Target, an HPt domain-containing protein from Bacteroidia: MLAEIKKQFYNDTLRELEGINGKLSAEELPVNEHAVIAEKIFTISHQISGTGPMLGFNSSSVLSRKLEKTFYHIRSGEREITPQLLWQTKRAIEAIIKAISEENSQKEF

Starting binder, a nanobody (VHH): QVQLVESGGGLVQAGGSLRLSCAASGFTSPIEGMYWYRQAPGKEREWVAAIFVSTGSTRYADSVKGRFTISRDNAKNTVYLQMNSLKPEDTAVYYCNVNAEGDELPFDTYWGQGTQVTVSA

Predicted complex (target, then binder):
């Protein structure tokens, strides 16, 4: 039951992260897509940081909390999306993907 | 204490070259990226070039592609901007910008004081 829940969470989360990563691979992200991508990034990072620890996704959850805080401030209007922020975000997403994949491979005893 | 020390600015004729340097010190977290920005009189600051420490990947603004090269000294936290085929439009204050991991906002950045580059016709 817990292993089934962990597998479903992993598969759904990875799919969403890879979709975001694909969008961020474009040389430039059109400005009219900024609000949509920012909401997606906040939502997935919030879900990982909230649910991930109970399923054993500790490192990916710590990384996700940093991204969640950043995009909370984007949503509130305190920070703007810049090319530098998008590049930093892509690298963070890639790190989270790596961490969650490694953690998903670990067996519970 | 974090310090970014820029150097290499000056006056140069159009078509000439300059090399900017930025020495980064006092960081307690890993540096993730190093960047050059510039601000011409009466204009907003604009990004010029980036280098990402982990991959060595580089990015350039369209206005400088093929003329400017960003590079990094692997033994030091020093970033360079080689500027060739300079044009009067490149006249600006050039700023070093560095980002490192932070505990509250993961993409906090640090700015240098700027160095003036003046390209005469």
């Amino acid at each position: 039951m817990l292993a089934e829940i962990k597998k479903q969470f992993y598969n759904d989360t990875l799919r969403e992260l890879e979709g975001i990563n694909g969008k961020l691979s474009a040389e430039e992200l059109p400005v009219n897509e900024h609000a949509v991508i920012a909401e997606k990034i906040f939502t997935i990072s919030h879900q990982i940081s909230g649910t991930g620890p109970m399923l054993g996704f500790n490192s990916s959850s710590v990384l996700s909390r940093k991204l969640e805080k950043t995009f909370y401030h984007i949503r509130s209007g305190e920070r703007e999306i810049t090319p530098q922020l998008l590049w930093q975000t892509k690298r963070a997403i890639e790190a989270i993907i790596k961490a969650i994949s490694e953690e998903n491979s670990q067996k519970e005893f | 204490q974090v310090q970014l020390v820029e150097s290499g600015g000056g006056l140069v004729q159009a078509g000439g070259s300059l090399r900017l340097s930025c020495a980064a010190s006092g960081f307690t977290s890993p540096i993730e990226g190093m960047y050059w920005y510039r601000q011409a009189p009466g204009k907003e600051r604009e990004w010029v070039a980036a280098i990402f420490v982990s991959t060595g990947s580089t990015r350039y603004a369209d206005s400088v592609k093929g003329r400017f090269t960003i590079s990094r000294d692997n033994a030091k936290n020093t970033v360079y901007l080689q500027m060739n085929s300079l044009k009067p439009e490149d006249t600006a204050v050039y700023y070093c910008n560095v980002n490192a991991e932070g505990d509250e906002l993961p993409f906090d950045t640090y700015w240098g004081q700027g160095t003036q580059v003046t390209v005469s016709a």

The site was a mostly helical surface of the target, comprising Lys66, Leu67, Lys69, Thr70, His73, Gln84, Leu85, Trp87, Gln88, Thr89, Arg91 and Ala92, along with the loop residue Arg79. Numbering was sequential along each chain and followed no antibody scheme. All structures and outcomes were computed, and none was measured in an assay.

In the starting model, binder Tyr35, Trp47, Ala50 and Phe52 gathered around target Trp87, with Tyr35 also reaching Gln84 and Phe52 reaching Arg91. Binder Tyr37 and Asn97 hydrogen-bonded to target Gln84, and binder Asn99 to Gln88. Further along CDR3, Pro106 rested on target Lys66, and Phe107 on Leu85 and Gln88.

As a variant of the starting design, Y35M was predicted to be a weaker binder. Tyr35, in CDR1, had lain against target Gln84 and Trp87, whereas the methionine mutant could not be placed with confidence. A flexible thioether was probably a poor substitute for a flat, rigid ring beside the indole of Trp87. The swap was discarded.

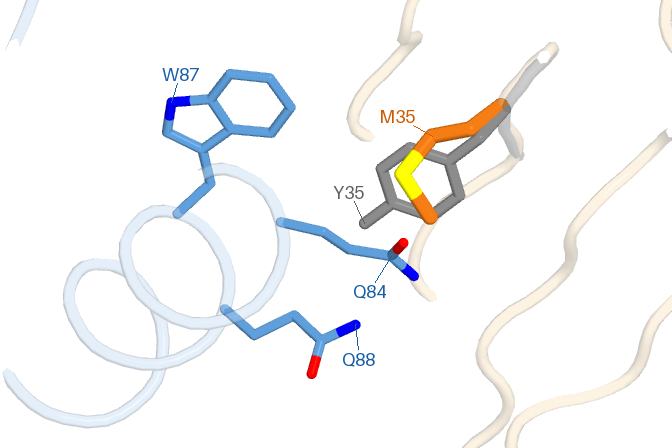
Y35M laid onto the earlier design's pose, with the old side chain in gray, the new one in orange and target Gln84, Trp87 and Gln88 in blue. Here and below, any dashes link polar atoms that lie close in one sampled model; a bond that most other predictions lack is treated as absent in the text.

For P106I, predicted binding was sharply up. Proline at this CDR3 position had packed only on target Lys66. Isoleucine kept that contact, extended to Leu67, Thr70, Gln88 and Ala92, and formed a backbone hydrogen bond with Thr70. Its branched hydrocarbon side chain seemed to fill a partly apolar patch that proline had left open, and removing the proline ring also freed the backbone amide and loosened the loop's geometry. This mutant became the running best.

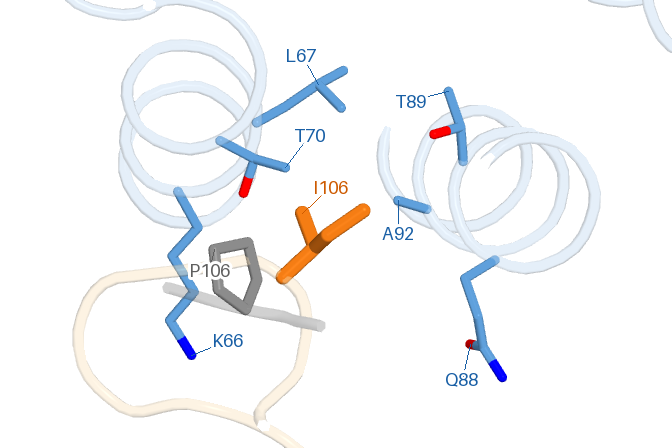
P106I beside target Lys66, Leu67, Thr70, Gln88, Thr89 and Ala92.

E101Y yielded a binder expected to grip the target less firmly than the running best. Glu101, in CDR3, had formed a salt bridge with target Lys66, while tyrosine found no lasting partner. Binder Glu32 gained packing on target Gln88, but the Tyr35 hydrogen bond and Ile106 packing to that residue were lost, as was the contact of binder Arg59 with target Trp87. The cost may have reflected both the missing charge and this wider disturbance. Glu101 was retained.

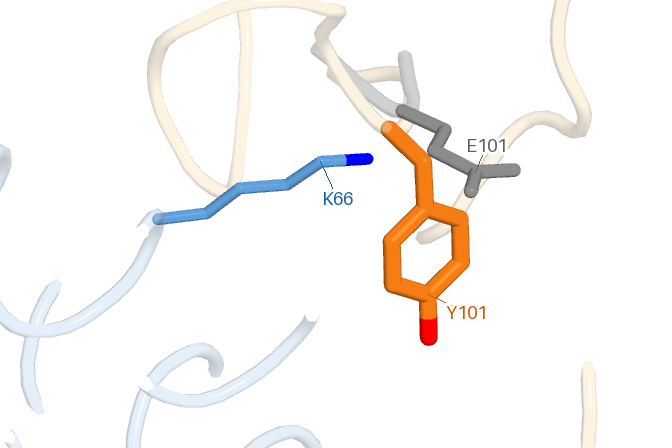
E101Y beside target Lys66.

In silico, the affinity of the F52T mutant declined relative to the running best. Phe52, in CDR2, had packed against target Trp87, and the smaller threonine lay against Arg91 instead. Binder Asn99 and Ile106 also stopped packing on target Gln88, and the Glu101 salt bridge disappeared. The aromatic contact with Trp87 may therefore have helped to seat CDR3 as well, and phenylalanine stayed.

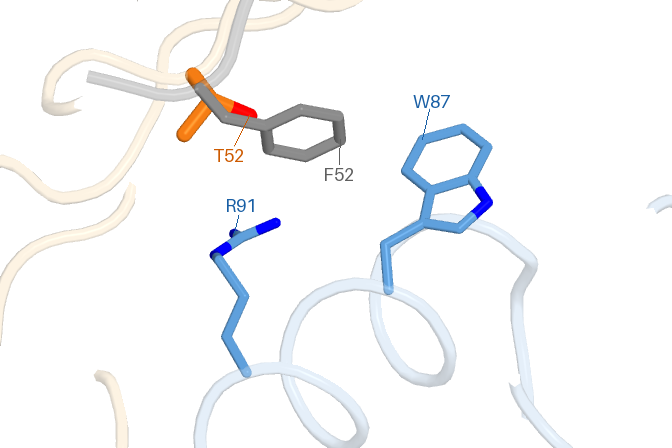
F52T with target Trp87 and Arg91.

E32D appeared to have little effect on predicted binding. Glu32, in CDR1, had only grazed target Gln88 and Arg91, whereas aspartate packed on Arg91 and formed a salt bridge with it. Meanwhile, binder Tyr35 lost its hydrogen bond to Gln88, Glu101 its bridge to Lys66, and Phe107 its packing on Leu85. The gains and losses plausibly cancelled, and the swap was not carried forward.

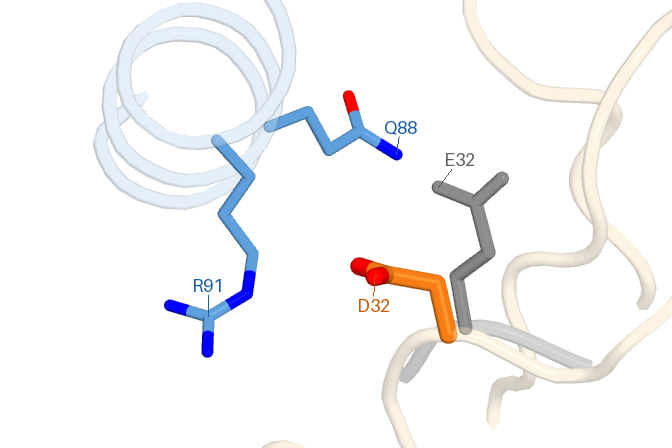
E32D with target Gln88 and Arg91.

The L105Y mutant was modelled as about as effective a binder as the running best. Leu105, in CDR3, had rested on target Lys69 and Thr70. Tyrosine preserved these contacts and reached His73, adding both packing and a hydrogen bond, but the salt bridge from binder Glu101 to target Lys66 was lost. The position evidently had room for a ring without any net benefit, so leucine was kept.

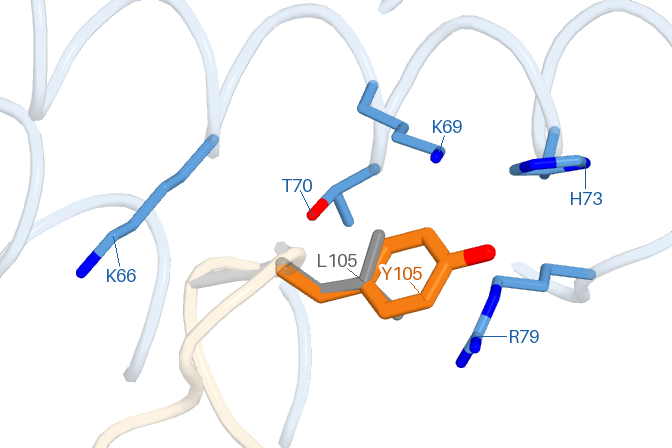
L105Y among target Lys66, Lys69, Thr70, His73 and Arg79.

With N99H, computed binding was steeply down. In the running best, CDR3 residue Asn99 had hydrogen-bonded to target Gln84 and Gln88 and packed on the latter. No reliable pose emerged for the histidine mutant. Although an imidazole can form hydrogen bonds, it may have been too bulky or wrongly oriented for the space beside these glutamines. The swap was dropped.

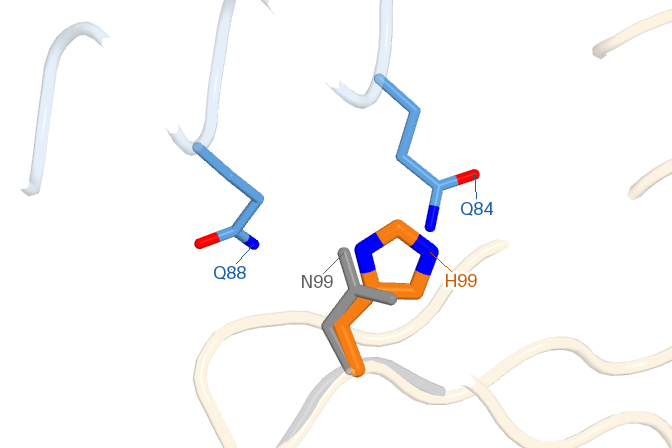
N99H laid onto the earlier design's pose, with target Gln84 and Gln88.

Y35H gave a binder predicted to hold the target far less firmly than the running best. Tyr35 had packed on target Gln84 and Trp87 and hydrogen-bonded to Gln88, and with histidine the complex could not be modelled confidently. Taken with Y35M, this suggested that neither apolar bulk nor a smaller aromatic ring sufficed, and that the position relied on the size and hydroxyl reach of tyrosine. Tyr35 again stayed.

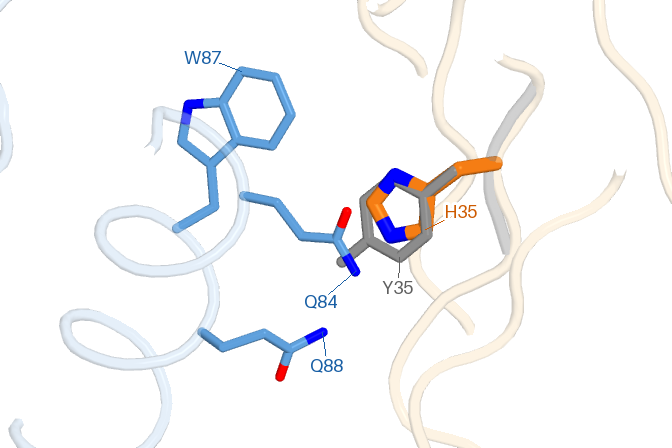
Y35H laid onto the earlier design's pose, with target Gln84, Trp87 and Gln88.

The computed affinity of the N99D mutant improved over the running best. Like asparagine, aspartate hydrogen-bonded to target Gln84 and Gln88 and packed on Gln88, so the contacts alone did not explain the gain. Unlike histidine, it preserved the shape of the original side chain, and its carboxylate may have accepted stronger hydrogen bonds from the glutamine amides or suited a surface rich in lysine and arginine. The swap joined P106I in the running best.

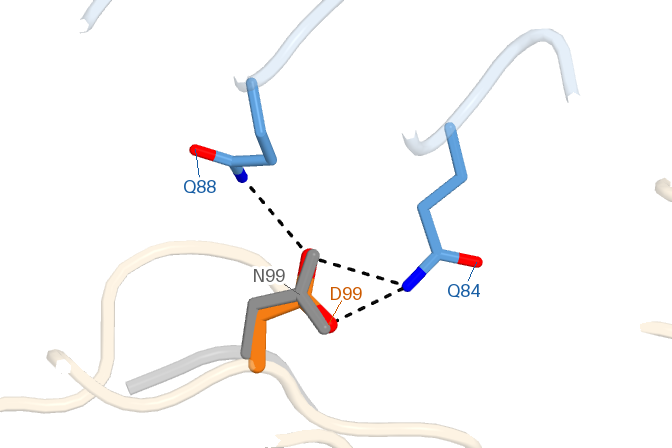
N99D with target Gln84 and Gln88.

F107Y appeared to leave modelled binding essentially unchanged. Both rings packed on target Leu85 and Gln88 from CDR3, and elsewhere binder Glu32 gained packing on target Arg91. The added hydroxyl seemed to be tolerated without contributing, and Phe107 was retained.

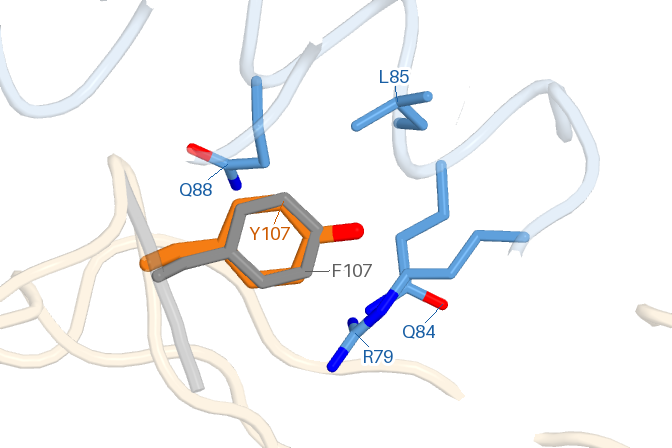
F107Y among target Arg79, Gln84, Leu85 and Gln88.

T109S was predicted to make a stronger binder than the running best. Threonine and serine at this CDR3 position each only brushed target Gln84, leaving the improvement unexplained by contacts. Removing the methyl group might have let the loop settle more favorably. The swap was carried forward with P106I and N99D.

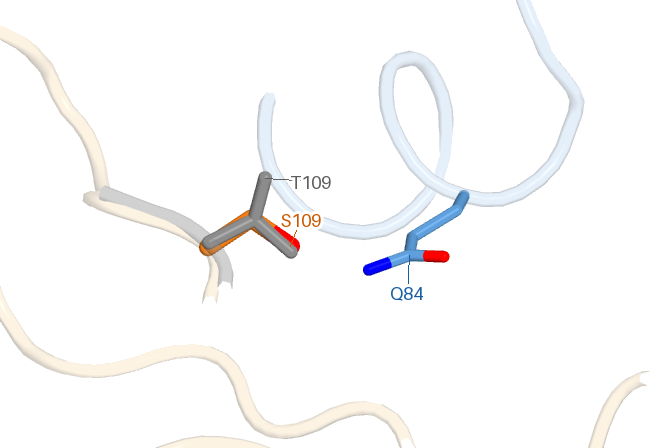
T109S beside target Gln84.

For F107T, expected binding was far down. Phe107 had covered target Leu85 and Gln88, but threonine made no persistent contact and the binder shifted on the target. Binder Tyr35 lost its packing on Trp87, Leu105 on Lys69, and Ile106 on Lys66. Since tyrosine had been tolerated here, a large ring probably braced the interface in a way that a short polar side chain could not. The mutant was set aside.

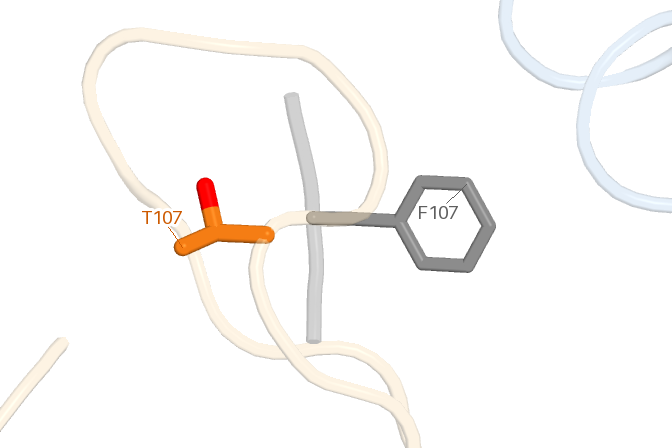
F107T with the old binder laid onto the new pose and no target residue near enough to be drawn.

F107Y, now made in the design carrying T109S, yielded a binder modelled to grip about as firmly as the running best. Tyrosine again preserved the packing on target Leu85 and Gln88, and this time also hydrogen-bonded to Arg79. Such a bond, if exposed to solvent, may have done little more than replace one with water. Phenylalanine remained.

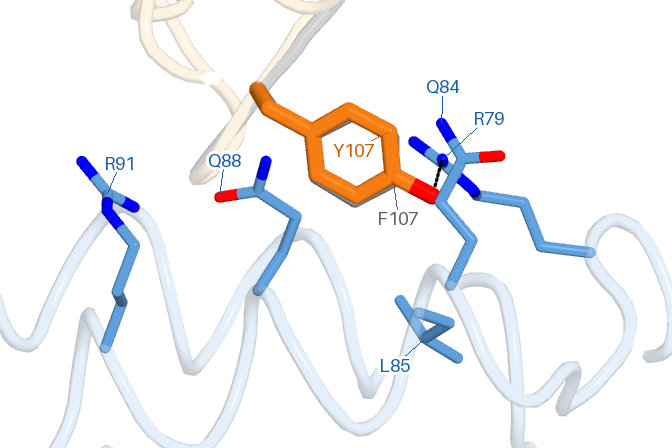
F107Y among target Arg79, Gln84, Leu85, Gln88 and Arg91.

In silico, the affinity of the D103E mutant was on par with the running best. Either acid at this CDR3 position made only glancing contact with target Lys66. The extra methylene preserved the charge without producing a salt bridge, and the swap was not adopted.

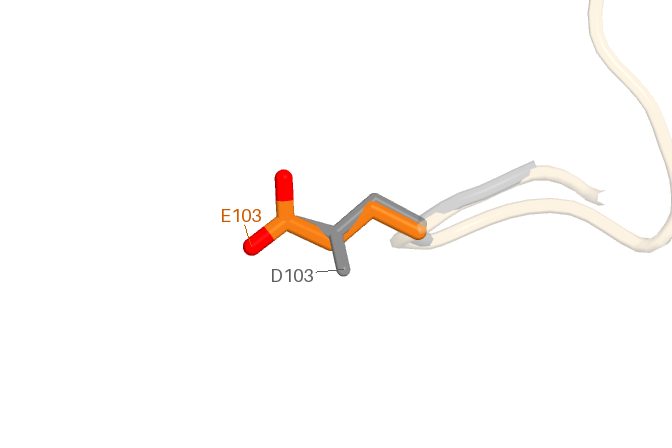
D103E, with no target residue close enough to be drawn.

S54T appeared to make no real difference to predicted binding. Neither serine nor threonine at this CDR2 position held a contact with the target, so the added methyl presumably had nothing to pack against. Ser54 was kept.

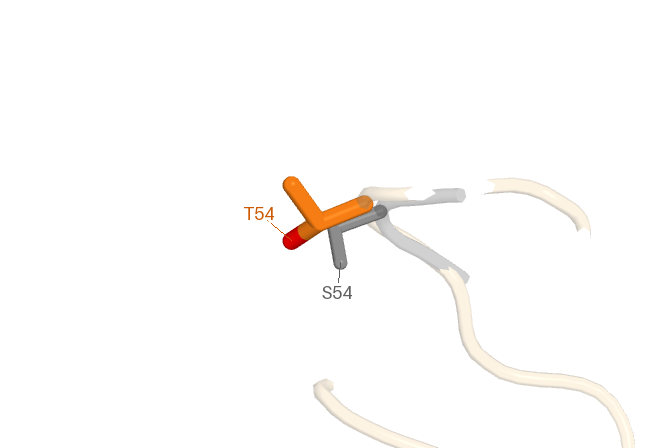
S54T, with no target residue within drawing range.

The P30S mutant was computed to bind about as well as the running best. This CDR1 position made no steady contact with the target as either residue. In contrast to position 106, replacing proline here brought no new contact, and Pro30 stayed.

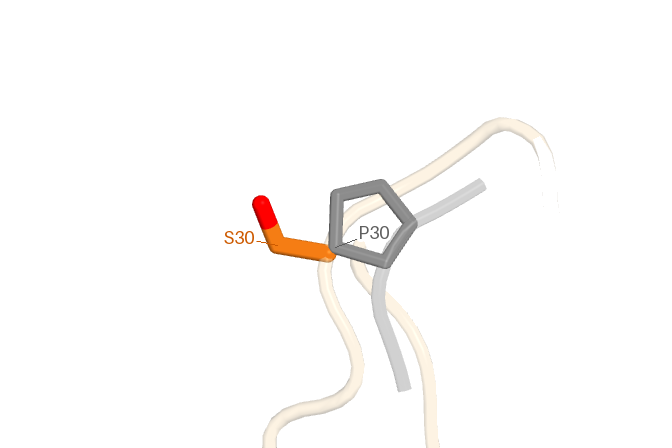
P30S, with no target residue near enough to be shown.

The best design overall combined P106I, N99D and T109S, had a confidently modelled interface, and was predicted to bind far better than the starting nanobody.

Final sequence: QVQLVESGGGLVQAGGSLRLSCAASGFTSPIEGMYWYRQAPGKEREWVAAIFVSTGSTRYADSVKGRFTISRDNAKNTVYLQMNSLKPEDTAVYYCNVDAEGDELIFDSYWGQGTQVTVSA

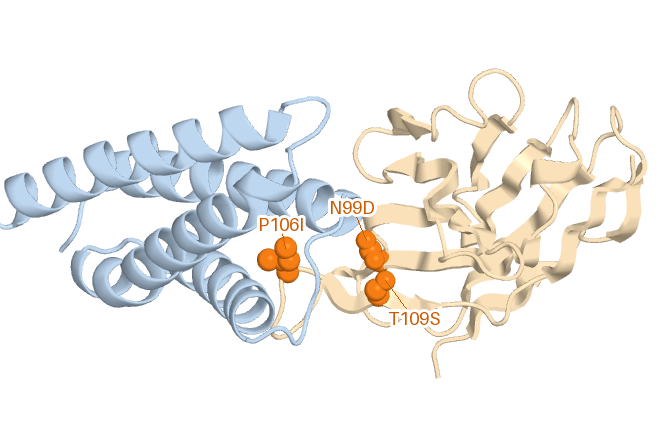
The whole final complex, with the target in pale blue, the binder in pale orange and the side chains that differed from the start as orange spheres.

Overall, the predictions favored aromatic packing around target Trp87, a compact polar fit at Gln84 and Gln88, and hydrophobic contact beside Leu67 and Ala92. On the binder, this meant tyrosine at 35, phenylalanine at 52, a small hydrogen-bond acceptor at 99, preferably aspartate, and a large ring at 107, either phenylalanine or tyrosine. Isoleucine at 106 gave the largest predicted gain, and in the final model it packed on target Lys66, Leu67, Thr70, Gln88, Thr89 and Ala92. Serine was preferred to threonine at 109, and glutamate to tyrosine at 101, although the Glu101 salt bridge was absent from the final model. Binder Tyr37, Trp47, Arg59, Asn97 and Gly102 also contacted the target but were never varied.

The predictions argued against shrinking the aromatic residues at 35, 52 and 107 or placing histidine at 99. Extra polar contacts with target Arg91, His73 or Arg79 brought no net benefit, nor did the swaps at binder positions 30, 54 and 103, which lay at or beyond the edge of the interface.